How can an antibody grip a surface that mixes exposed hydrophobic side chains with histidines and charges of both signs? That is the problem posed by this largely helical site on a cysteine methyltransferase from Sphingobacteriales, where covering greasy patches also means satisfying their polar neighbours. Every structure and binding outcome here comes from computation rather than experiment.

Target: MPKESPNLAKDFYTIVYEIVEQIPFGRVTTYGAIANAIGSKKSSRLVGIAMNHSHEIAPNLPAHRVVNRSGILTGQHHFLGEKSMIKLLTDEGLTIENNHVQQFEHIFWDPLNEL

Starting antibody Fv: VH: DVQLQESGPSLVKPSQTLSLTCSVTGDSVTSGFWSWIRKFPGNRLEYMGYVSSDGGAYYNPSLKSRISITRDTSKNQYYLDLNSVTTEDTATYYCANGYLRYWGQGTLVTVSA VL: DIVLTQSPATLSVTPGNSVSLSCRASQSVLFILHWYQQKSHESPRLLIKYADTLESGIPSRFSGSGSGTDFTLSINSVETEDFGMYFCQQDFSELYTFGGGTKLEIK

Folding the sequences together gives this model.
Amino acid sequence: MPKESPNLAKDFYTIVYEIVEQIPFGRVTTYGAIANAIGSKKSSRLVGIAMNHSHEIAPNLPAHRVVNRSGILTGQHHFLGEKSMIKLLTDEGLTIENNHVQQFEHIFWDPLNEL
Amino acid sequence: DVQLQESGPSLVKPSQTLSLTCSVTGDSVTSGFWSWIRKFPGNRLEYMGYVSSDGGAYYNPSLKSRISITRDTSKNQYYLDLNSVTTEDTATYYCANGYLRYWGQGTLVTVSA
Amino acid sequence: DIVLTQSPATLSVTPGNSVSLSCRASQSVLFILHWYQQKSHESPRLLIKYADTLESGIPSRFSGSGSGTDFTLSINSVETEDFGMYFCQQDFSELYTFGGGTKLEIK
Repeated sequence: MPKESPNLAKDFYTIVYEIVEQIPFGRVTTYGAIANAIGSKKSSRLVGIAMNHSHEIAPNLPAHRVVNRSGILTGQHHFLGEKSMIKLLTDEGLTIENNHVQQFEHIFWDPLNEL
Repeated sequence: DVQLQESGPSLVKPSQTLSLTCSVTGDSVTSGFWSWIRKFPGNRLEYMGYVSSDGGAYYNPSLKSRISITRDTSKNQYYLDLNSVTTEDTATYYCANGYLRYWGQGTLVTVSA
Repeated sequence: DIVLTQSPATLSVTPGNSVSLSCRASQSVLFILHWYQQKSHESPRLLIKYADTLESGIPSRFSGSGSGTDFTLSINSVETEDFGMYFCQQDFSELYTFGGGTKLEIK
């Protein structure tokens, strides 16, 4: 008997969030790196939409550890809690200047290569 | 616990600037992003744009040449300015938080000579 | 722009009966679709978020379903307090858009 097809959109969000849970303390990754680790059929834009909604869908997710390819905190205005994205990152020992993570190359975590 | 309240004139003449204030309590305009929405006669809702916690803004492309959304963190307020209004801008204007979960009561603004 | 088309425009129902309201998107919004109720002289009230998740404090007679481009709001056993306007809204794209609304009125 045919099985009910999985909800591919929710499966994509689940996979994105599972990868984000694995980002180590004090490290960051990018929307594109997550997209590449999932198999590159989805654009980094779809990962970004998933991250924008993570604050309501998965509120305990370390969403602050996901930045754009230049290390810029483009998602910071989606944070709803008492601590800003900047505060969450600086509490982990990172330095943020002009919404840009400093020494980005040293703290970048690539899920394709490091999971 | 988050409350939003619109204030400003109820009547604006054509070609003038419509200016509204949203006062926020229970949250800070330095956190998240903050929206303006309007409802036209006939119940059509239009998202106008937002101001973000870093002071940046996003505007509906249909309004981009006429709209400005700004904030004053010391007063915990944010603002809508819509330039060069016509009677087609007559609507009830709402402020809301970024994800549109908390809305103000709405204020009817009539644009009339 | 992602256009949301709601149907019917008006739905007349006798209290106690059940209804379904439709929202169709011009392109996929995945599940990033929300339903609001607006009664006369009130601001919109969120009912359902993310297609099928009931907002806290909303009666369980409200439910949502669908994904992609086709979405449904269902009201089991309509009560007199349910009459008013219903809007779908998407924030999948940067430009948030609303459906044209369905007026639910007493038959």

Numbering runs sequentially along each chain. Antibody residues are marked heavy-chain or light-chain, and each variant is made from, and compared with, the best design so far.

Is the light-chain Y50E variant worse at binding the target?

Prediction: Yes, far worse. In CDR-L2, the tyrosine hydrogen-bonds to target H53 and E56 and lies against both and I57. The variant has no reliable pose. Glutamate removes the ring and may also repel target E56.

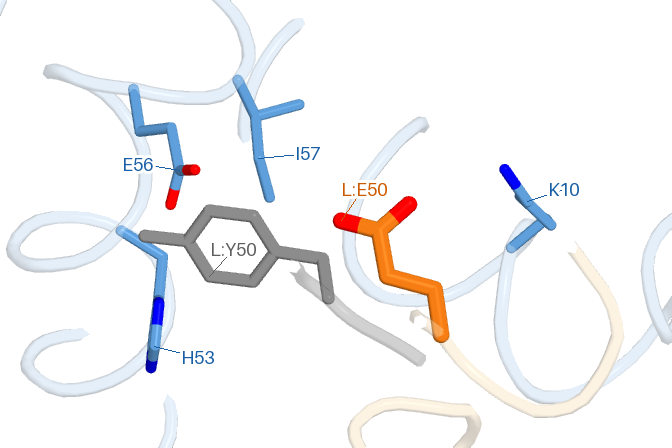
Light-chain Y50E near target H53, E56 and I57, with the old side chain gray, the new one orange and target residues blue. Here and below, any dashes link polar atoms that lie close in one sampled model; the description keeps to bonds found in a majority of the models.

Should heavy-chain Y99Q and R101Q with light-chain F31L keep, gain or lose binding?

Prediction: A large loss is likely. In CDR-H3, heavy-chain Y99 hydrogen-bonds to target H78 and the N52 backbone, while heavy-chain R101 forms a salt bridge with target E56. Light-chain F31, in CDR-L1, covers target A9, K10, Y13 and I57. The variant cannot be placed confidently, and no single mutation can be blamed.

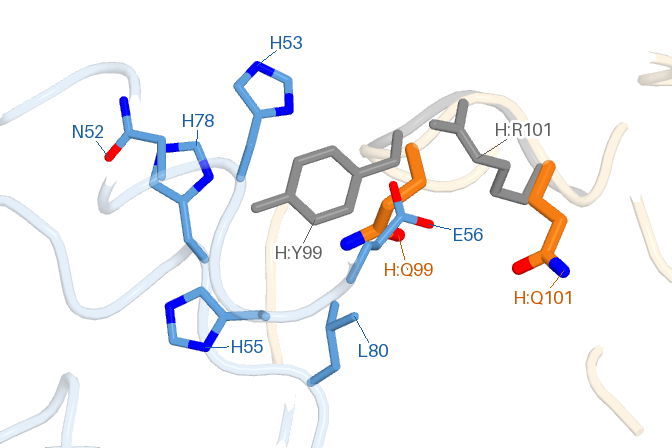
Heavy-chain Y99Q and R101Q, overlaid on the earlier pose, near target N52, E56 and H78.

How do heavy-chain S52Y and light-chain D91Y and E94R affect affinity?

Prediction: Affinity falls sharply. Heavy-chain S52, in CDR-H2, touches target H77. In CDR-L3, light-chain D91 makes a backbone hydrogen bond with target H53, and light-chain E94 has no lasting contact. No dependable pose emerges; added bulk or the loss of negative charge could be responsible.

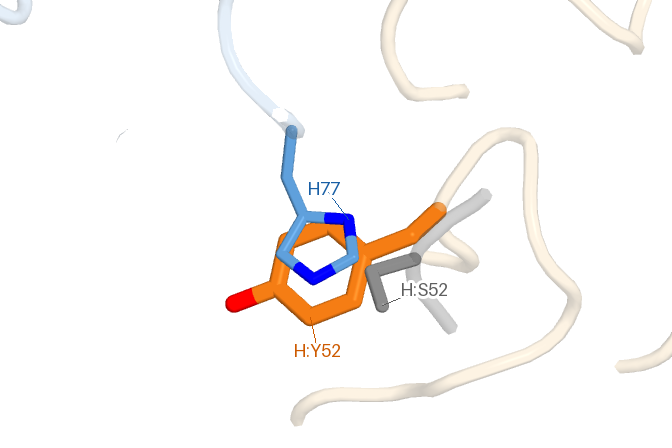
Heavy-chain S52Y beside target H77.

What happens to binding when the antibody carries heavy-chain Y99R?

Prediction: Binding probably improves. Arginine keeps the hydrogen bond to target H78 but gives up the tyrosine's contacts with N52, E56 and L80. The bonds from heavy-chain R101 and light-chain Y50 to target E56 also disappear. Positive charge near that glutamate may help, but the contacts do not explain the gain. The mutation is carried forward.

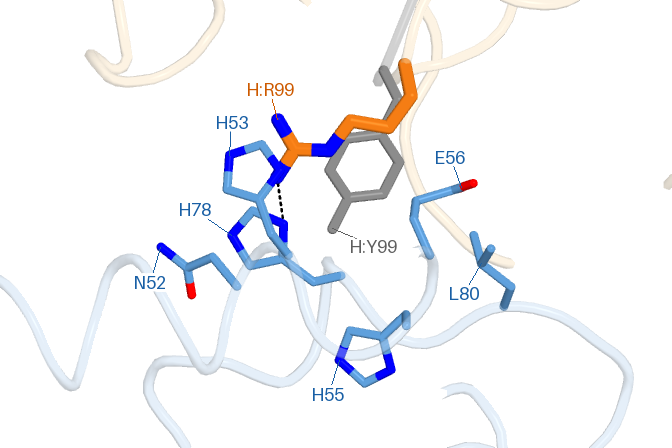
Heavy-chain Y99R among target N52, E56, H78 and L80.

Does the heavy-chain Y50Q variant bind less well?

Prediction: No, it is about equivalent. This CDR-H2 tyrosine rests on target H77 and hydrogen-bonds to it, whereas glutamine makes no steady contact. Heavy-chain F33 shifts from target H77 to L80, and heavy-chain R99 reaches target E56, perhaps compensating. The tyrosine stays.

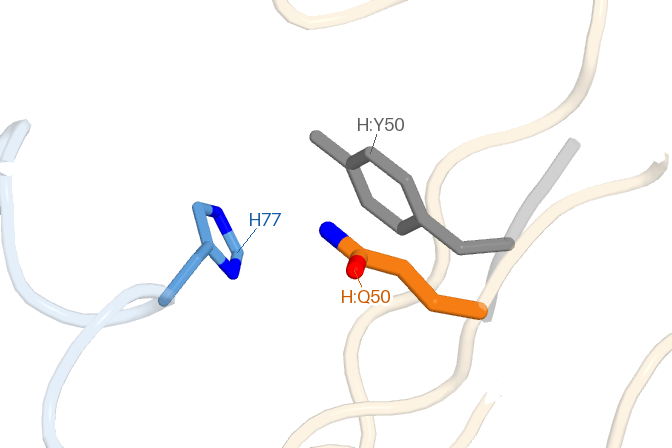
Heavy-chain Y50Q beside target H77.

Is light-chain Y50L expected to keep, gain or lose binding?

Prediction: It is likely to lose a great deal. The tyrosine's hydrogen bond to target H53 and its packing against H53, E56 and I57 give way to an uncertain pose. Leucine is uncharged, so repulsion alone seems unable to account for this position's sensitivity.

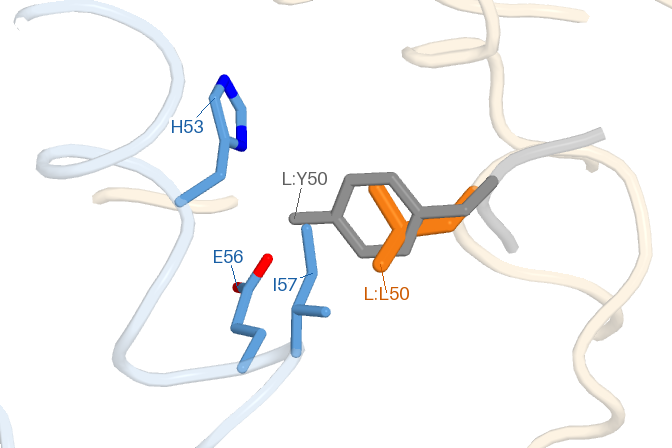
Light-chain Y50L near target H53, E56 and I57.

What is the effect of heavy-chain R99F on affinity?

Prediction: Affinity decreases. Phenylalanine leans on target H53 and E56 but cannot supply the arginine's hydrogen bond to H78. This polar neighbourhood appears to prefer arginine's charged, hydrogen-bonding tip to a ring, so arginine remains.

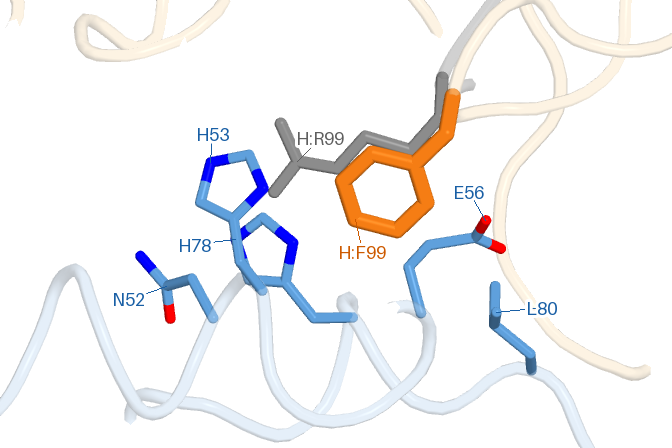
Heavy-chain R99F near target H53, E56 and H78.

What becomes of binding with heavy-chain G32Q?

Prediction: It probably stays level. The CDR-H1 glycine's backbone hydrogen bond with target F79 is exchanged for glutamine contact with L80, and heavy-chain S31 gains a backbone bond with target G81. Heavy-chain R99 trades target H78 for E56, and heavy-chain F33 leaves target H77. These exchanges seem to cancel, and glycine is retained.

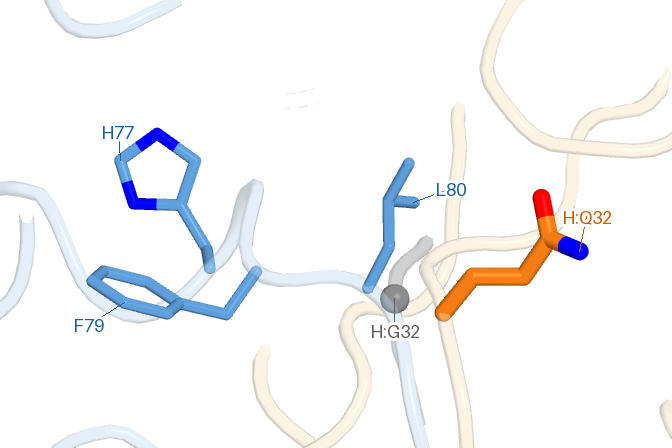
Heavy-chain G32Q near target H77, F79 and L80.

Is the light-chain F92W variant a weaker binder?

Prediction: Yes, it is weaker. Both rings, at this CDR-L3 position, sit against target L46 and I49, so the contacts offer no explanation. The larger indole may fit this hydrophobic patch less well.

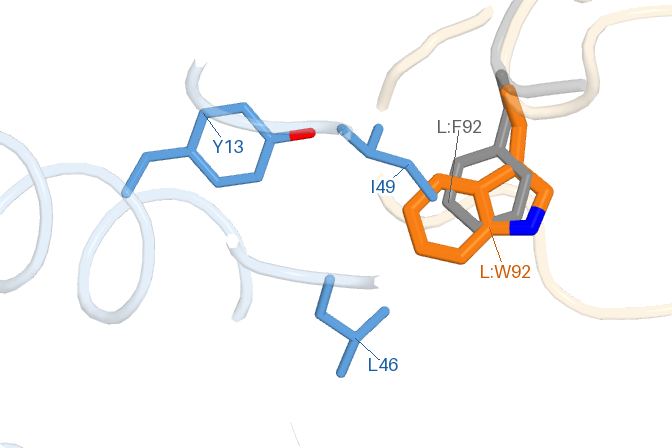
Light-chain F92W beside target Y13, L46 and I49.

Would heavy-chain S52L with light-chain F31V and I32H keep, gain or lose binding?

Prediction: Binding is likely to drop steeply. Heavy-chain S52 meets target H77, light-chain F31 spans target A9, K10, Y13 and I57, and light-chain I32 touches target Y13 and H53. The variant has no trustworthy pose. Reduced hydrophobic cover from CDR-L1 is a plausible cause, though it is not isolated.

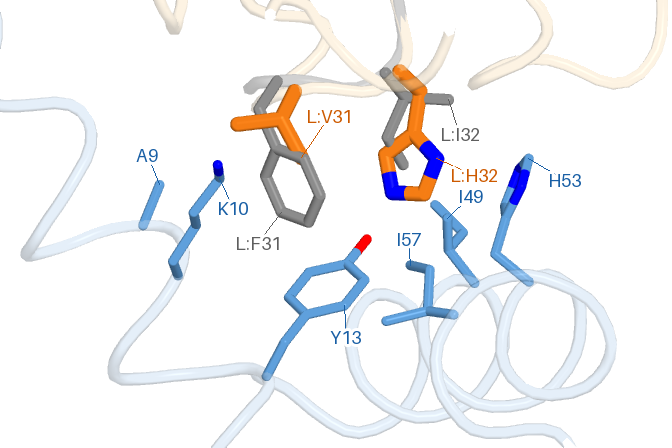
Light-chain F31V and I32H, overlaid on the earlier pose, near target Y13, H53 and I57.

How does affinity respond to heavy-chain Y50H?

Prediction: There is no discernible effect. Histidine loses the tyrosine's hydrogen bond and packing with target H77, while heavy-chain R99 again reaches target E56. As with glutamine, the lost contact appears dispensable. The best design so far is unchanged.

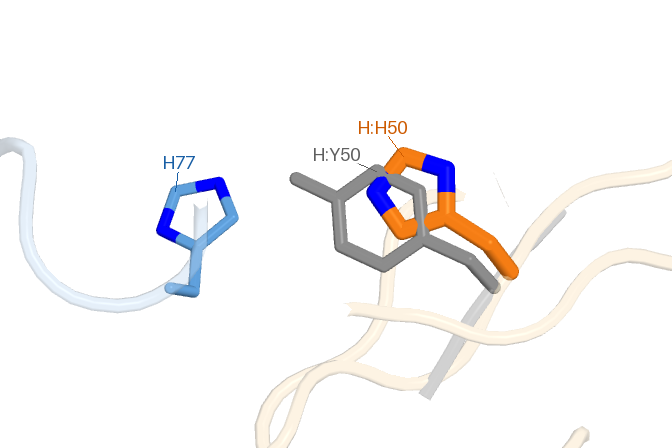
Heavy-chain Y50H beside target H77.

What happens to binding with heavy-chain S52Y and light-chain L30W and E94N?

Prediction: It probably improves. Heavy-chain Y52 extends the serine's contact with target H77 to Q76, hydrogen-bonding to the Q76 backbone. In CDR-L1, light-chain W30 adds target F12 and L46 to the leucine's A9 and Y13. Light-chain N94 only grazes target H78, and heavy-chain G32 loses its bond with target F79.

All three mutations are carried forward, with the credit unassigned. Heavy-chain S52Y is tolerated here, which casts suspicion on light-chain D91Y or E94R in the earlier combination, although the backgrounds differ.

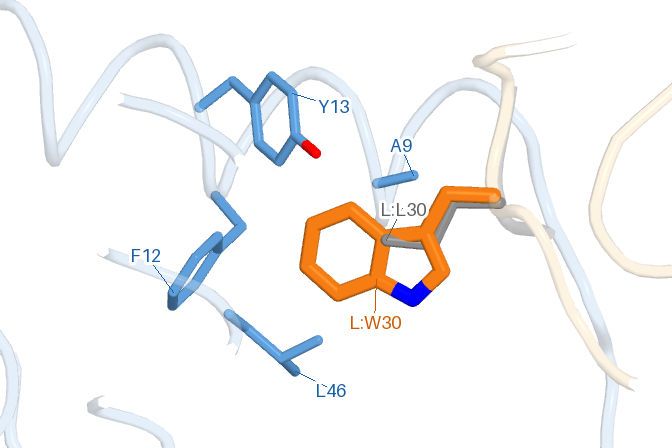
Light-chain L30W among target A9, F12, Y13 and L46.

Does the light-chain W30D variant bind worse?

Prediction: No, it binds better. Aspartate gives up target F12 and L46, keeps A9 and Y13, and gains a hydrogen bond to Y13. A carboxylate suits a tyrosine hydroxyl, and that pairing may be worth more here than broad hydrophobic cover. This becomes the best design so far.

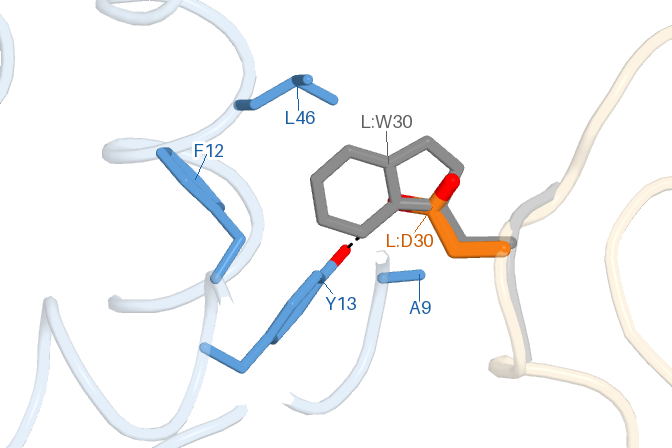
Light-chain W30D among target A9, F12, Y13 and L46.

Is heavy-chain Y52R likely to keep, gain or lose binding?

Prediction: A large loss is expected. The tyrosine lies along target Q76 and H77, now hydrogen-bonding to H77, but arginine yields no convincing pose. A long, positively charged side chain may be a poor match for this spot.

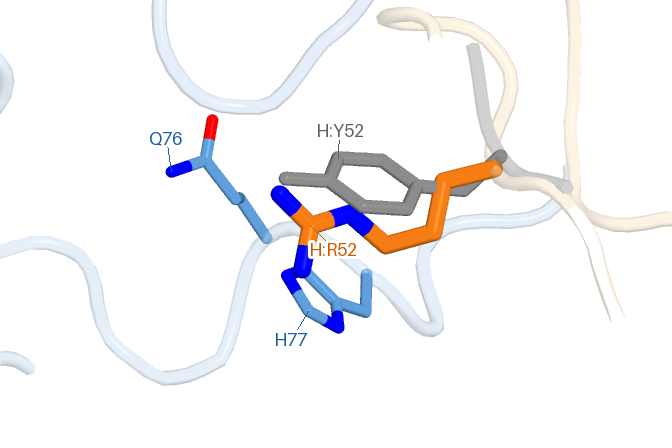
Heavy-chain Y52R, overlaid on the earlier pose, near target Q76 and H77.

What do heavy-chain Y52S and R99Y with light-chain D30N do to affinity?

Prediction: Affinity decreases greatly. Heavy-chain S52 still touches target H77 but loses the hydrogen bond to it and the contact with Q76. Light-chain N30 keeps the bond to target Y13 but leaves A9.

Heavy-chain R99 has by now settled against target E56, bonding to the N52 backbone. Tyrosine preserves both contacts and adds target H78 and L80, while the bonds from heavy-chain R101 and light-chain Y50 to target E56 return. These extra contacts do not rescue the variant. Undoing heavy-chain Y99R probably contributes, but the mutations cannot be separated.

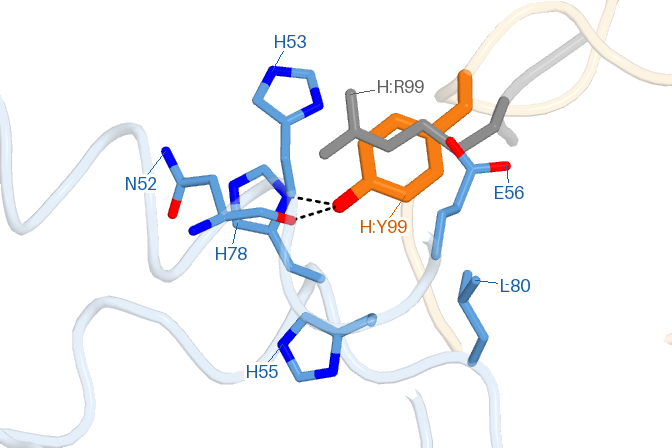
Heavy-chain R99Y among target N52, E56, H78 and L80.

How does binding fare with heavy-chain F33S and R99Y and light-chain F31M?

Prediction: It probably deteriorates severely. Heavy-chain F33, in CDR-H1, covers target H78 and L80, heavy-chain R99 engages target N52 and E56, and light-chain F31 covers target A9, K10, Y13 and I57. The variant's placement is uncertain. Losing both phenylalanine rings may compound the loss of arginine.

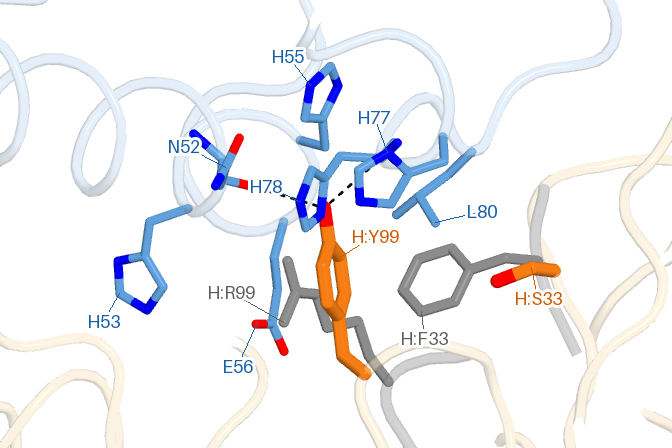
Heavy-chain R99Y and F33S near target N52, E56, H78 and L80.

Is the light-chain Y50I variant worse at binding?

Prediction: Yes, much worse. The tyrosine bonds to target H53 and rests on H53, E56 and I57, whereas isoleucine gives no reliable pose. Like glutamate and leucine, it lacks the flat ring and hydroxyl that this position seems to need.

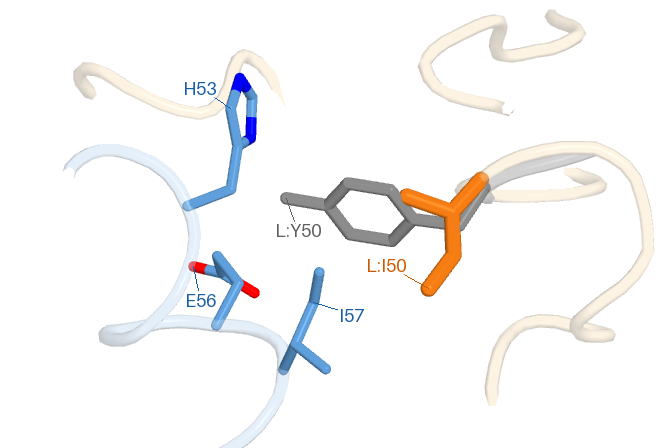
Light-chain Y50I, overlaid on the earlier pose, near target H53, E56 and I57.

Which design comes out best overall?

Prediction: The one carrying heavy-chain S52Y and Y99R with light-chain L30D and E94N. Its interface is modelled confidently, and it is expected to bind far better than the start.

Final design: VH: DVQLQESGPSLVKPSQTLSLTCSVTGDSVTSGFWSWIRKFPGNRLEYMGYVYSDGGAYYNPSLKSRISITRDTSKNQYYLDLNSVTTEDTATYYCANGRLRYWGQGTLVTVSA VL: DIVLTQSPATLSVTPGNSVSLSCRASQSVDFILHWYQQKSHESPRLLIKYADTLESGIPSRFSGSGSGTDFTLSINSVETEDFGMYFCQQDFSNLYTFGGGTKLEIK

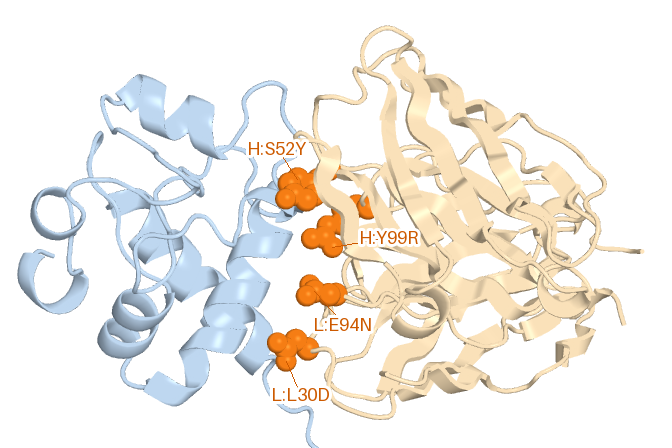
The final complex, with the target pale blue, the antibody pale orange and side chains that differ from the start as orange spheres.

What does this target want from a binder?

The predictions favor tyrosine at light-chain 50, against target H53, E56 and I57, and arginine over tyrosine or phenylalanine at heavy-chain 99, near target N52 and E56. They favor aspartate over tryptophan at light-chain 30, beside target Y13, and phenylalanine over tryptophan at light-chain 92, on target L46 and I49. Tyrosine suits heavy-chain 52, along target Q76 and H77, though its gain comes only in combination.

Light-chain F31 and I32 and heavy-chain F33 provide hydrophobic cover, while light-chain D91 meets target H53. They seem worth keeping, but are changed only alongside other mutations. Light-chain D52 forms a salt bridge with target K10 and is untested. Heavy-chain 32 and 50 tolerate the polar replacements tried.

Above all, the predictions advise against acidic or aliphatic side chains at light-chain 50 and arginine at heavy-chain 52. They also warn against assuming that more contacts mean stronger binding.